Researcher: A site built from beta strands and loops asks a binder to satisfy backbone groups, charges and oily side chains all at once. Ours lies on a WD domain, G-beta repeat protein from Chromadorea, and the binder is an antibody Fv, its heavy (HC) and light (LC) chains each numbered sequentially.

The target sequence is: MNILRKQVIVGTVRGRVLFYSVSGGELMAEVCAHARAVTCISVAPESAYVLTGSEDGRFIVYKLHTRKPQAYQLDLTFKKSVLNKVEYRFSDELPNCAIMGAQFTNGRGSNIAVACFDHNAIYGYRIVKKASV

The starting design is: VH: DVQLQESGPSLVKPSQTLSLTCSVTGDSILRHRWSWIRKFPGNRLEYMGFVSGFEKTAYNPSLKSRISITRDTSKNQYYLDLNSVTTEDTATYYCANLSRDYWGQGTLVTVSA VL: DIVLTQSPATLSVTPGNSVSLSCRASQSVAIYLHWYQQKSHESPRLLIKYASTLASGIPSRFSGSGSGTDFTLSINSVETEDFGMYFCQQTSPFPATFGGGTKLEIK

The two are predicted to dock like this:
């Protein structure tokens, strides 16, 4: 069970990512994120990042805000969101990879490890922020 | 609506570096993979490489050591640098996001003395 | 690198007739084979992804079939706007490679 900022994050076999309120079980957001099953979810509490990976080879990083962000949700279709505090931040795709595992490897969510079905490797990714420049 | 637009010189001398810019509007280069593809005279297409939203890069081995793909997230642009060009590098260059089927209009670059 | 061989190089057809275009890979690419159309003075446009899945906004007269090494693009009842170049592309393994193309022209 993946909980961040009092929301439960659920991935579906149809590639949806659902955000439910812990307190009331209320659907806060439904994101049409992936073309195939969501296989993995990871949270990074210090950054309020959520990571989802899928059989479609795509992995996505979201930011959970404490208030509604102003960012557009390009490439994602919200089926239902009255209070949208979820921001689509980063994504990448591993061609010919059914992602079976993806997780943040630190609490800040700056390092990601991804594993593909029938691959003999772990793929590493790092989020680089230009604010330090 | 997402738009990709190539820009840069149309003529480059042999041994120089070919440098192109792709300007992206309507989507963020922090997402997906962003590629360069070229089309030679005679309709042969070549995949050159990509840069991703996590600044991961991969290049066609045929261009190894000559190619660099970089980005500037503040401008929402990504770039192609191809070093030590010859007349065989004359082609139409496209920036593209293949997973979303986004393509620029293409820019013809001629390598000639 | 995976070599994709497209045949025929040129295909002349009268509008209203149906055609099939072939793409053969030098080794198996499973279903990671895609079809593009490129008309004169335009950028490529995706027609078929993953061998048989019709891309968004593409007319149903286009269809794709095959897996492994042998792939076919079919166009039922060719329309005048269908004339141009057709390319197959594989995306597994890296680097992606393209076929040499088939020119579809009016008979």
């Amino acid at each position: 069970m993946n909980i961040l900022r009092k929301q439960v994050i659920v991935g579906t076999v149809r590639g949806r990512v659902l955000f439910y309120s812990v307190s009331g079980g209320e659907l806060m957001a439904e994101v049409c994120a992936h073309a195939r099953a969501v296989t993995c979810i990871s949270v990074a509490p210090e950054s309020a990042y959520v990571l989802t990976g899928s059989e479609d080879g795509r992995f996505i990083v979201y930011k959970l805000h404490t208030r509604k962000p102003q960012a557009y949700q390009l490439d994602l279709t919200f089926k239902k969101s009255v209070l949208n505090k979820v921001e689509y931040r980063f994504s990448d795709e591993l061609p010919n990879c059914a992602i079976m595992g993806a997780q943040f490897t630190n609490g800040r969510g700056s390092n990601i490890a991804v594993a593909c079905f029938d691959h003999n490797a772990i793929y590493g990714y790092r989020i680089v922020k230009k604010a330090s420049v | 609506d997402v738009q990709l637009q190539e820009s840069g010189p149309s003529l480059v001398k042999p041994s120089q570096t070919l440098s192109l810019t792709c300007s992206v509007t309507g989507d963020s280069i922090l997402r997906h993979r962003w590629s360069w593809i070229r089309k030679f005279p005679g309709n042969r297409l070549e995949y050159m490489g990509f840069v991703s939203g996590f600044e991961k890069t991969a290049y066609n081995p045929s261009l190894k050591s000559r190619i660099s793909i970089t980005r500037d997230t503040s401008k929402n642009q990504y770039y192609l640098d191809l070093n030590s060009v010859t007349t065989e590098d004359t082609a139409t260059y496209y920036c593209a996001n293949l997973s979303r089927d986004y393509w620029g209009q293409g820019t013809l670059v001629t390598v000639s003395a | 690198d995976i070599v994709l061989t497209q045949s025929p190089a040129t295909l002349s057809v009268t509008p209203g007739n149906s055609v099939s275009l072939s793409c053969r890979a030098s080794q198996s690419v499973a279903i990671y084979l895609h079809w593009y159309q490129q008309k004169s003075h335009e950028s490529p446009r995706l027609l078929i992804k993953y061998a048989s899945t019709l891309a968004s906004g593409i007319p149903s007269r286009f269809s794709g079939s095959g897996s492994g090494t042998d792939f076919t693009l079919s166009i039922n009842s060719v329309e005048t706007e269908d004339f141009g170049m057709y390319f197959c592309q594989q995306t597994s393994p890296f680097p992606a490679t393209f076929g040499g193309g088939t020119k579809l022209e009016i008979k």

Modeller: Every structure and outcome here is a prediction, with no measured binding behind it. The starting design has no reliable placement on the target, so its contacts are unknown.

Researcher: Evaluate the first round, in CDR-H1: HC glycine 26 to aspartate and HC aspartate 27 to phenylalanine.

Modeller: Predicted affinity decreases. The placement remains uncertain, so no contact explains why. The start stays as the working design.

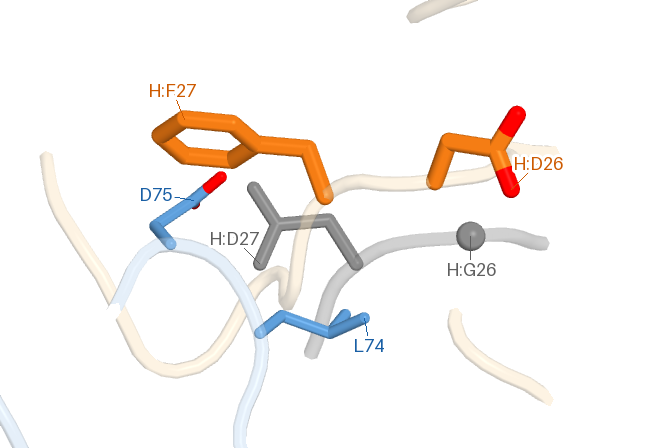
HC glycine 26 to aspartate and aspartate 27 to phenylalanine by target Leu74 and Asp75, with old side chains gray, new ones orange and target residues blue. The close-ups each come from a single predicted structure, whose polar contacts are dashed; the text follows the consensus of the predictions, so the two can differ.

Researcher: In the same loop, how do HC arginine 31 to methionine and HC histidine 32 to methionine look?

Modeller: Poor; modelled binding deteriorates. Trading these polar side chains for oily ones still leaves the binder without a settled position.

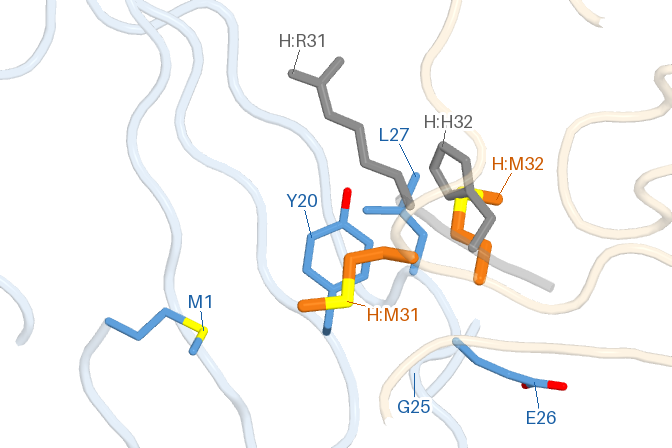
HC arginine 31 and histidine 32 to methionine, overlaid near target Tyr20, Glu26 and Leu27.

Researcher: Is binding enhanced by HC glycine 26 to glutamine with HC arginine 31 to serine?

Modeller: No, it is predicted to diminish, again without trustworthy contacts. Both pairs that remove HC Arg31 fare worse, but each includes another mutation.

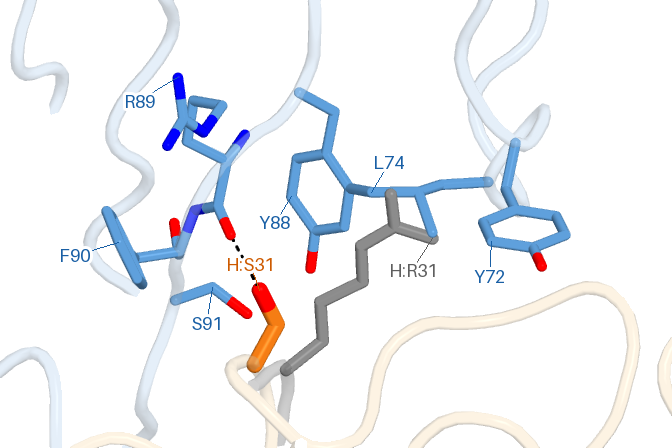
HC arginine 31 to serine, with target Tyr88, Arg89, Phe90 and Ser91.

Researcher: Evaluate HC phenylalanine 54 to asparagine, in CDR-H2, with LC tyrosine 32 to threonine, in CDR-L1.

Modeller: Computed affinity falls. Both mutations give up aromatic rings, which often supply binding surface, but the docking is too uncertain to confirm that explanation.

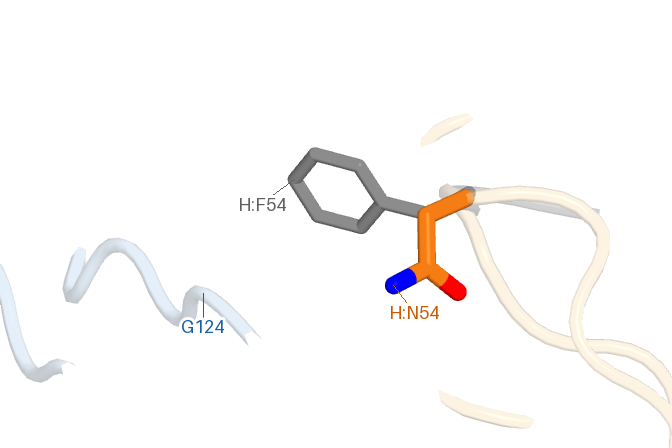
HC phenylalanine 54 to asparagine, overlaid near target Gly124.

Researcher: How does LC tyrosine 32 to threonine look alongside HC arginine 33 to lysine, in CDR-H1?

Modeller: Unfavorable; predicted binding weakens. Lysine keeps the charge but offers fewer hydrogen bonds. With no dependable structure, the cause stays open.

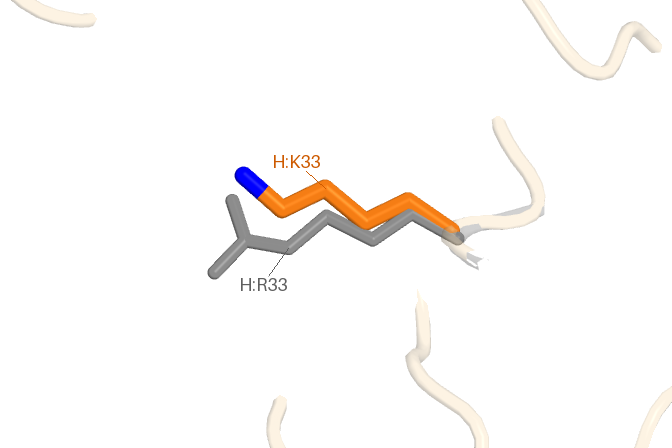
HC arginine 33 to lysine, overlaid, with no target residue near enough to draw.

Researcher: Does HC arginine 31 to histidine, with HC lysine 56 to phenylalanine in CDR-H2, enhance binding?

Modeller: No, the prediction is weaker. The pair removes positive charge, but yields no credible contacts to interpret. The working design is still the start.

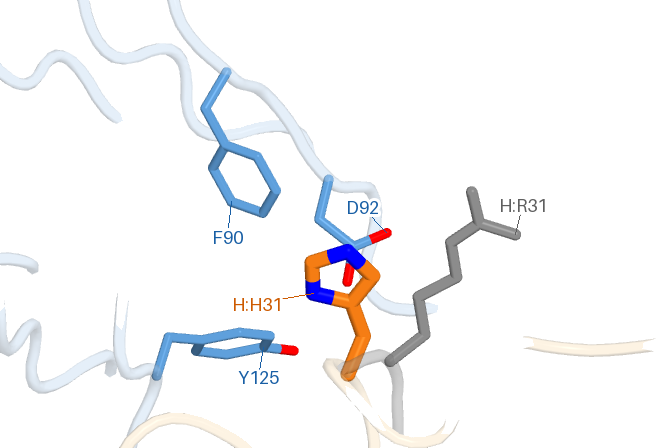
HC arginine 31 to histidine, overlaid near target Phe90, Asp92 and Tyr125.

Researcher: Evaluate LC threonine 91 to methionine and LC proline 93 to isoleucine, in CDR-L3, whose contacts are likewise unknown.

Modeller: Predicted affinity increases, and this becomes the working design. The binder now has a defined position, with LC Met91 against target Pro95, while LC Ile93 makes no lasting contact. Flexible, nonpolar methionine plausibly suits the proline ring, though replacing the LC proline may also reshape the loop.

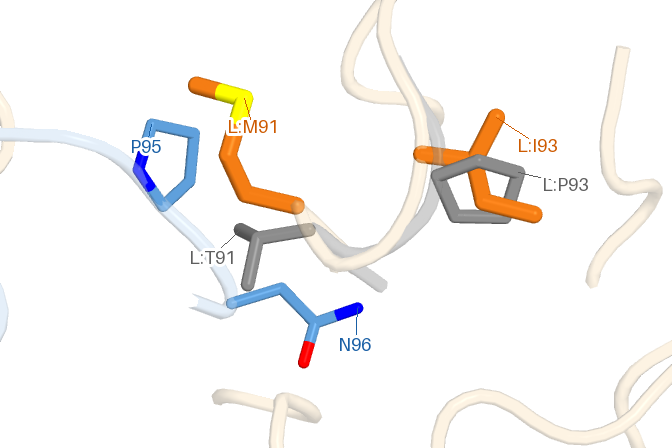
LC threonine 91 to methionine and proline 93 to isoleucine, with target Pro95 and Asn96.

Researcher: In CDR-H3, HC Ser99 only grazes target Glu93, and in CDR-L3, LC Pro95 has no stable partner. How do HC serine 99 to tyrosine and LC proline 95 to serine look?

Modeller: Very promising: modelled binding improves greatly, and both carry forward. HC Tyr99 lies against target Glu93 and Pro95 and hydrogen-bonds to the backbone of target Asp56. LC Ser95 stays out of steady contact.

The binder also shifts. HC Leu30 moves from target Phe90 to Tyr88, and the backbones of HC Leu30 and Arg31 bond to target Ser91 and Arg58 respectively. Hydrogen bonds from HC Arg31 to target Tyr88 and HC His32 to target Ser91 disappear. A larger residue at HC 99 probably fills space that serine leaves empty, but the LC mutation may contribute too.

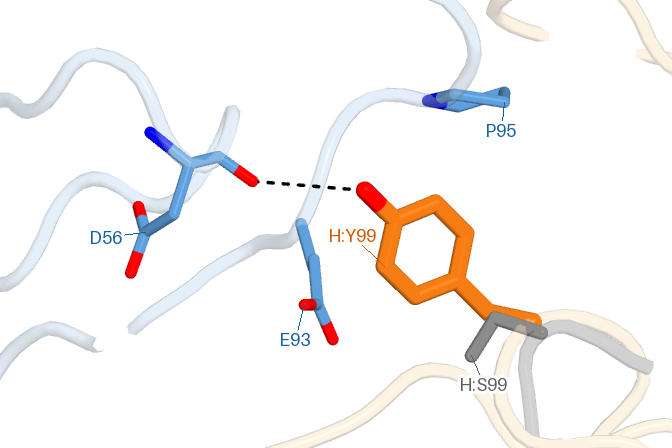
HC serine 99 to tyrosine, overlaid near target Asp56, Glu93 and Pro95.

Researcher: HC Ser52, in CDR-H2, brushes target Ser91 and Asp92. HC Arg100, in CDR-H3, forms a salt bridge with target Glu93 but sits near the like charge of target Arg58. Is binding enhanced by HC serine 52 to lysine with HC arginine 100 to asparagine?

Modeller: No, it is predicted to drop sharply, and the binder loses its defined position. Neutral asparagine cannot keep the salt bridge, and lysine may be too long for serine's spot. Either could be responsible, and neither is kept.

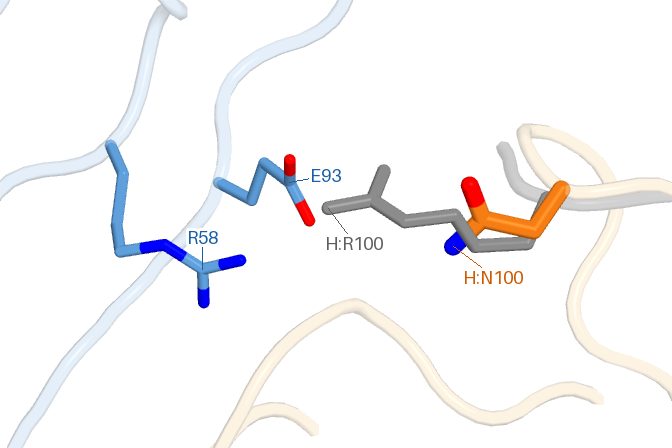
HC arginine 100 to asparagine, overlaid on the earlier pose with target Arg58 and Glu93.

Researcher: Evaluate HC tyrosine 99 to leucine with LC alanine 30 to lysine. The tyrosine touches target Asp56, Glu93 and Pro95; the alanine, in CDR-L1, holds nothing steadily.

Modeller: Computed affinity rises, giving a new working design. HC Leu99 gives up the hydrogen bond but still covers target Glu93 and Pro95, and LC Lys30 forms a salt bridge with target Asp118. HC Arg31 gains a backbone bond to target Ser91 and HC Phe54 meets target Asp92, while HC Arg33 and Phe54 lose bonds to the target backbone. I infer that nonpolar bulk suffices at HC 99 and the new charge pair helps, though their effects cannot be separated.

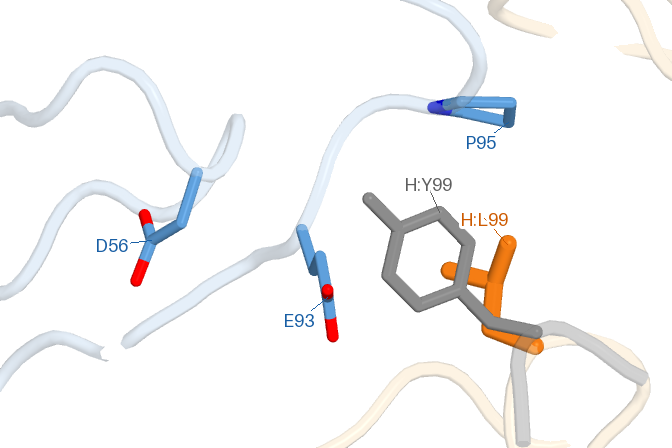
HC tyrosine 99 to leucine, with target Asp56, Glu93 and Pro95.

Researcher: HC Gly53, in CDR-H2, bonds backbone to backbone with target Ser91, and HC Leu99 rests on target Glu93 and Pro95. How do HC glycine 53 to alanine and HC leucine 99 to tyrosine look?

Modeller: Poor; predicted binding worsens, so neither stays. HC Ala53 touches target Phe90 and bonds to the backbone of target Val128 instead of Ser91. HC Tyr99 regains target Asp56 but leaves Pro95. Other contacts rearrange, with HC Leu30 and Arg31 losing backbone bonds to target Ser91 and Arg58. The added methyl may disturb a close fit against the strand.

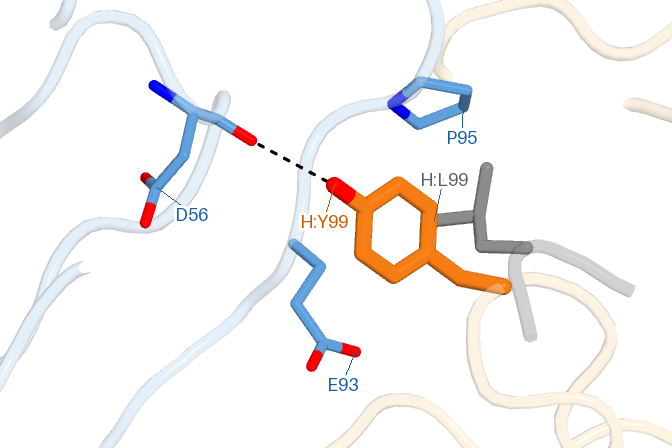
HC leucine 99 to tyrosine, with target Asp56, Glu93 and Pro95.

Researcher: HC Lys56 lies along target Tyr125 and hydrogen-bonds to the backbone of target Gly124. Is binding enhanced by HC lysine 56 to methionine, again with HC leucine 99 to tyrosine?

Modeller: No, modelled binding is diminished, and both are dropped. HC Met56 keeps target Tyr125 but has no amine for the hydrogen bond. HC Tyr99 touches only target Glu93, and HC Phe54 loses target Val61. New hydrogen bonds from HC His32, Arg33 and Phe54 apparently fail to compensate.

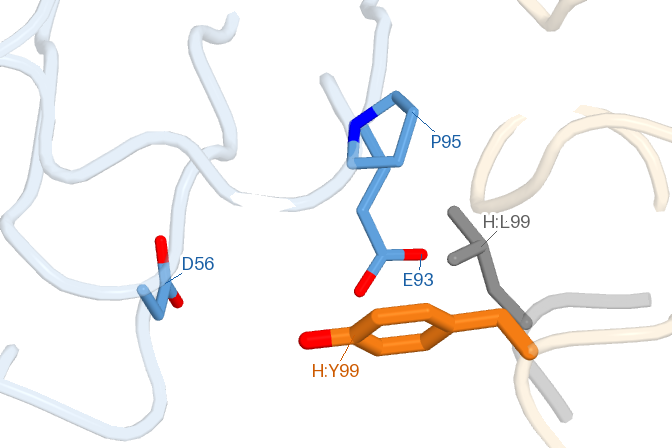
HC leucine 99 to tyrosine, beside target Asp56, Glu93 and Pro95.

Researcher: HC Thr57, in CDR-H2, has no consistent target contact. Evaluate HC threonine 57 to isoleucine with HC leucine 99 to tyrosine.

Modeller: Predicted affinity declines, leaving the working design unchanged. HC Ile57 finds no partner either, and HC Tyr99 keeps leucine's contacts. HC Glu55 reaches target Val128, but HC Arg31 and Gly53 lose their bonds to target Ser91, which may be the cost. Every pair restoring tyrosine fares worse, hinting that leucine fits better, although tyrosine never comes alone.

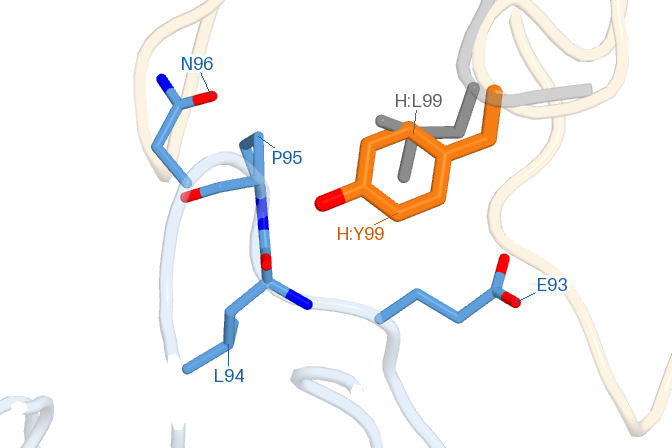
HC leucine 99 to tyrosine, with target Glu93, Leu94, Pro95 and Asn96.

Researcher: How do HC lysine 56 to methionine and HC threonine 57 to isoleucine look together, with HC Leu99 retained?

Modeller: Very poor; computed binding deteriorates greatly. The bond to target Gly124 is lost again, and HC Ile57 still adds no contact. HC Ser52 and Phe54 leave target Asp92, although HC Arg33 gains contacts with target Asp92 and Glu93. This stretch seems to prefer its polar residues, but the contacts do not fully explain so large a loss.

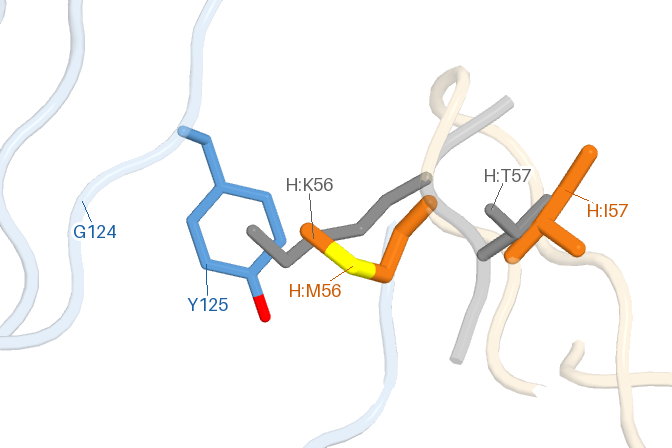
HC lysine 56 to methionine and threonine 57 to isoleucine, with target Gly124 and Tyr125.

Researcher: Which design is best overall?

Modeller: The one from round ten, with HC Leu99 and LC Lys30, Met91, Ile93 and Ser95. It has a confidently modelled interface and is predicted to bind far better than the start.

Its sequence is: VH: DVQLQESGPSLVKPSQTLSLTCSVTGDSILRHRWSWIRKFPGNRLEYMGFVSGFEKTAYNPSLKSRISITRDTSKNQYYLDLNSVTTEDTATYYCANLLRDYWGQGTLVTVSA VL: DIVLTQSPATLSVTPGNSVSLSCRASQSVKIYLHWYQQKSHESPRLLIKYASTLASGIPSRFSGSGSGTDFTLSINSVETEDFGMYFCQQMSIFSATFGGGTKLEIK

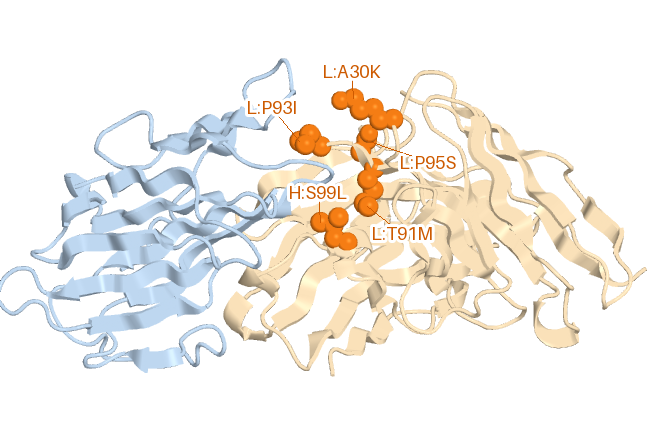
The final complex, with the target pale blue, the binder pale orange and side chains that differ from the start as orange spheres.

Researcher: What does this target want from a binder?

Modeller: The predictions favor backbone hydrogen bonds to target Ser91 from HC Leu30, Arg31 and a compact Gly53. Beside them, aromatic HC Phe54 fills a largely hydrophobic patch that includes target Phe59, Val61, Phe90, Ile112, Tyr125 and Ile127.

They favor nonpolar side chains around target Pro95, supplied by HC Leu99, LC Met91 and LC Ile93. In the final model LC Ile93 also reaches target Leu94, His119 and Tyr123, with LC Phe94 against target Tyr123 and LC Tyr32 against target Asn96.

Positive charges meet the acids: HC Arg33 at target Asp92, HC Arg100 at target Glu93 and LC Lys30 at target Asp118. HC Lys56 donates a hydrogen bond to the backbone of target Gly124.

Bearing in mind that all mutations come in pairs, the predictions argue against enlarging HC 52 or 53, neutralizing HC Arg100, returning to tyrosine at HC 99, or making HC 56 and 57 oily.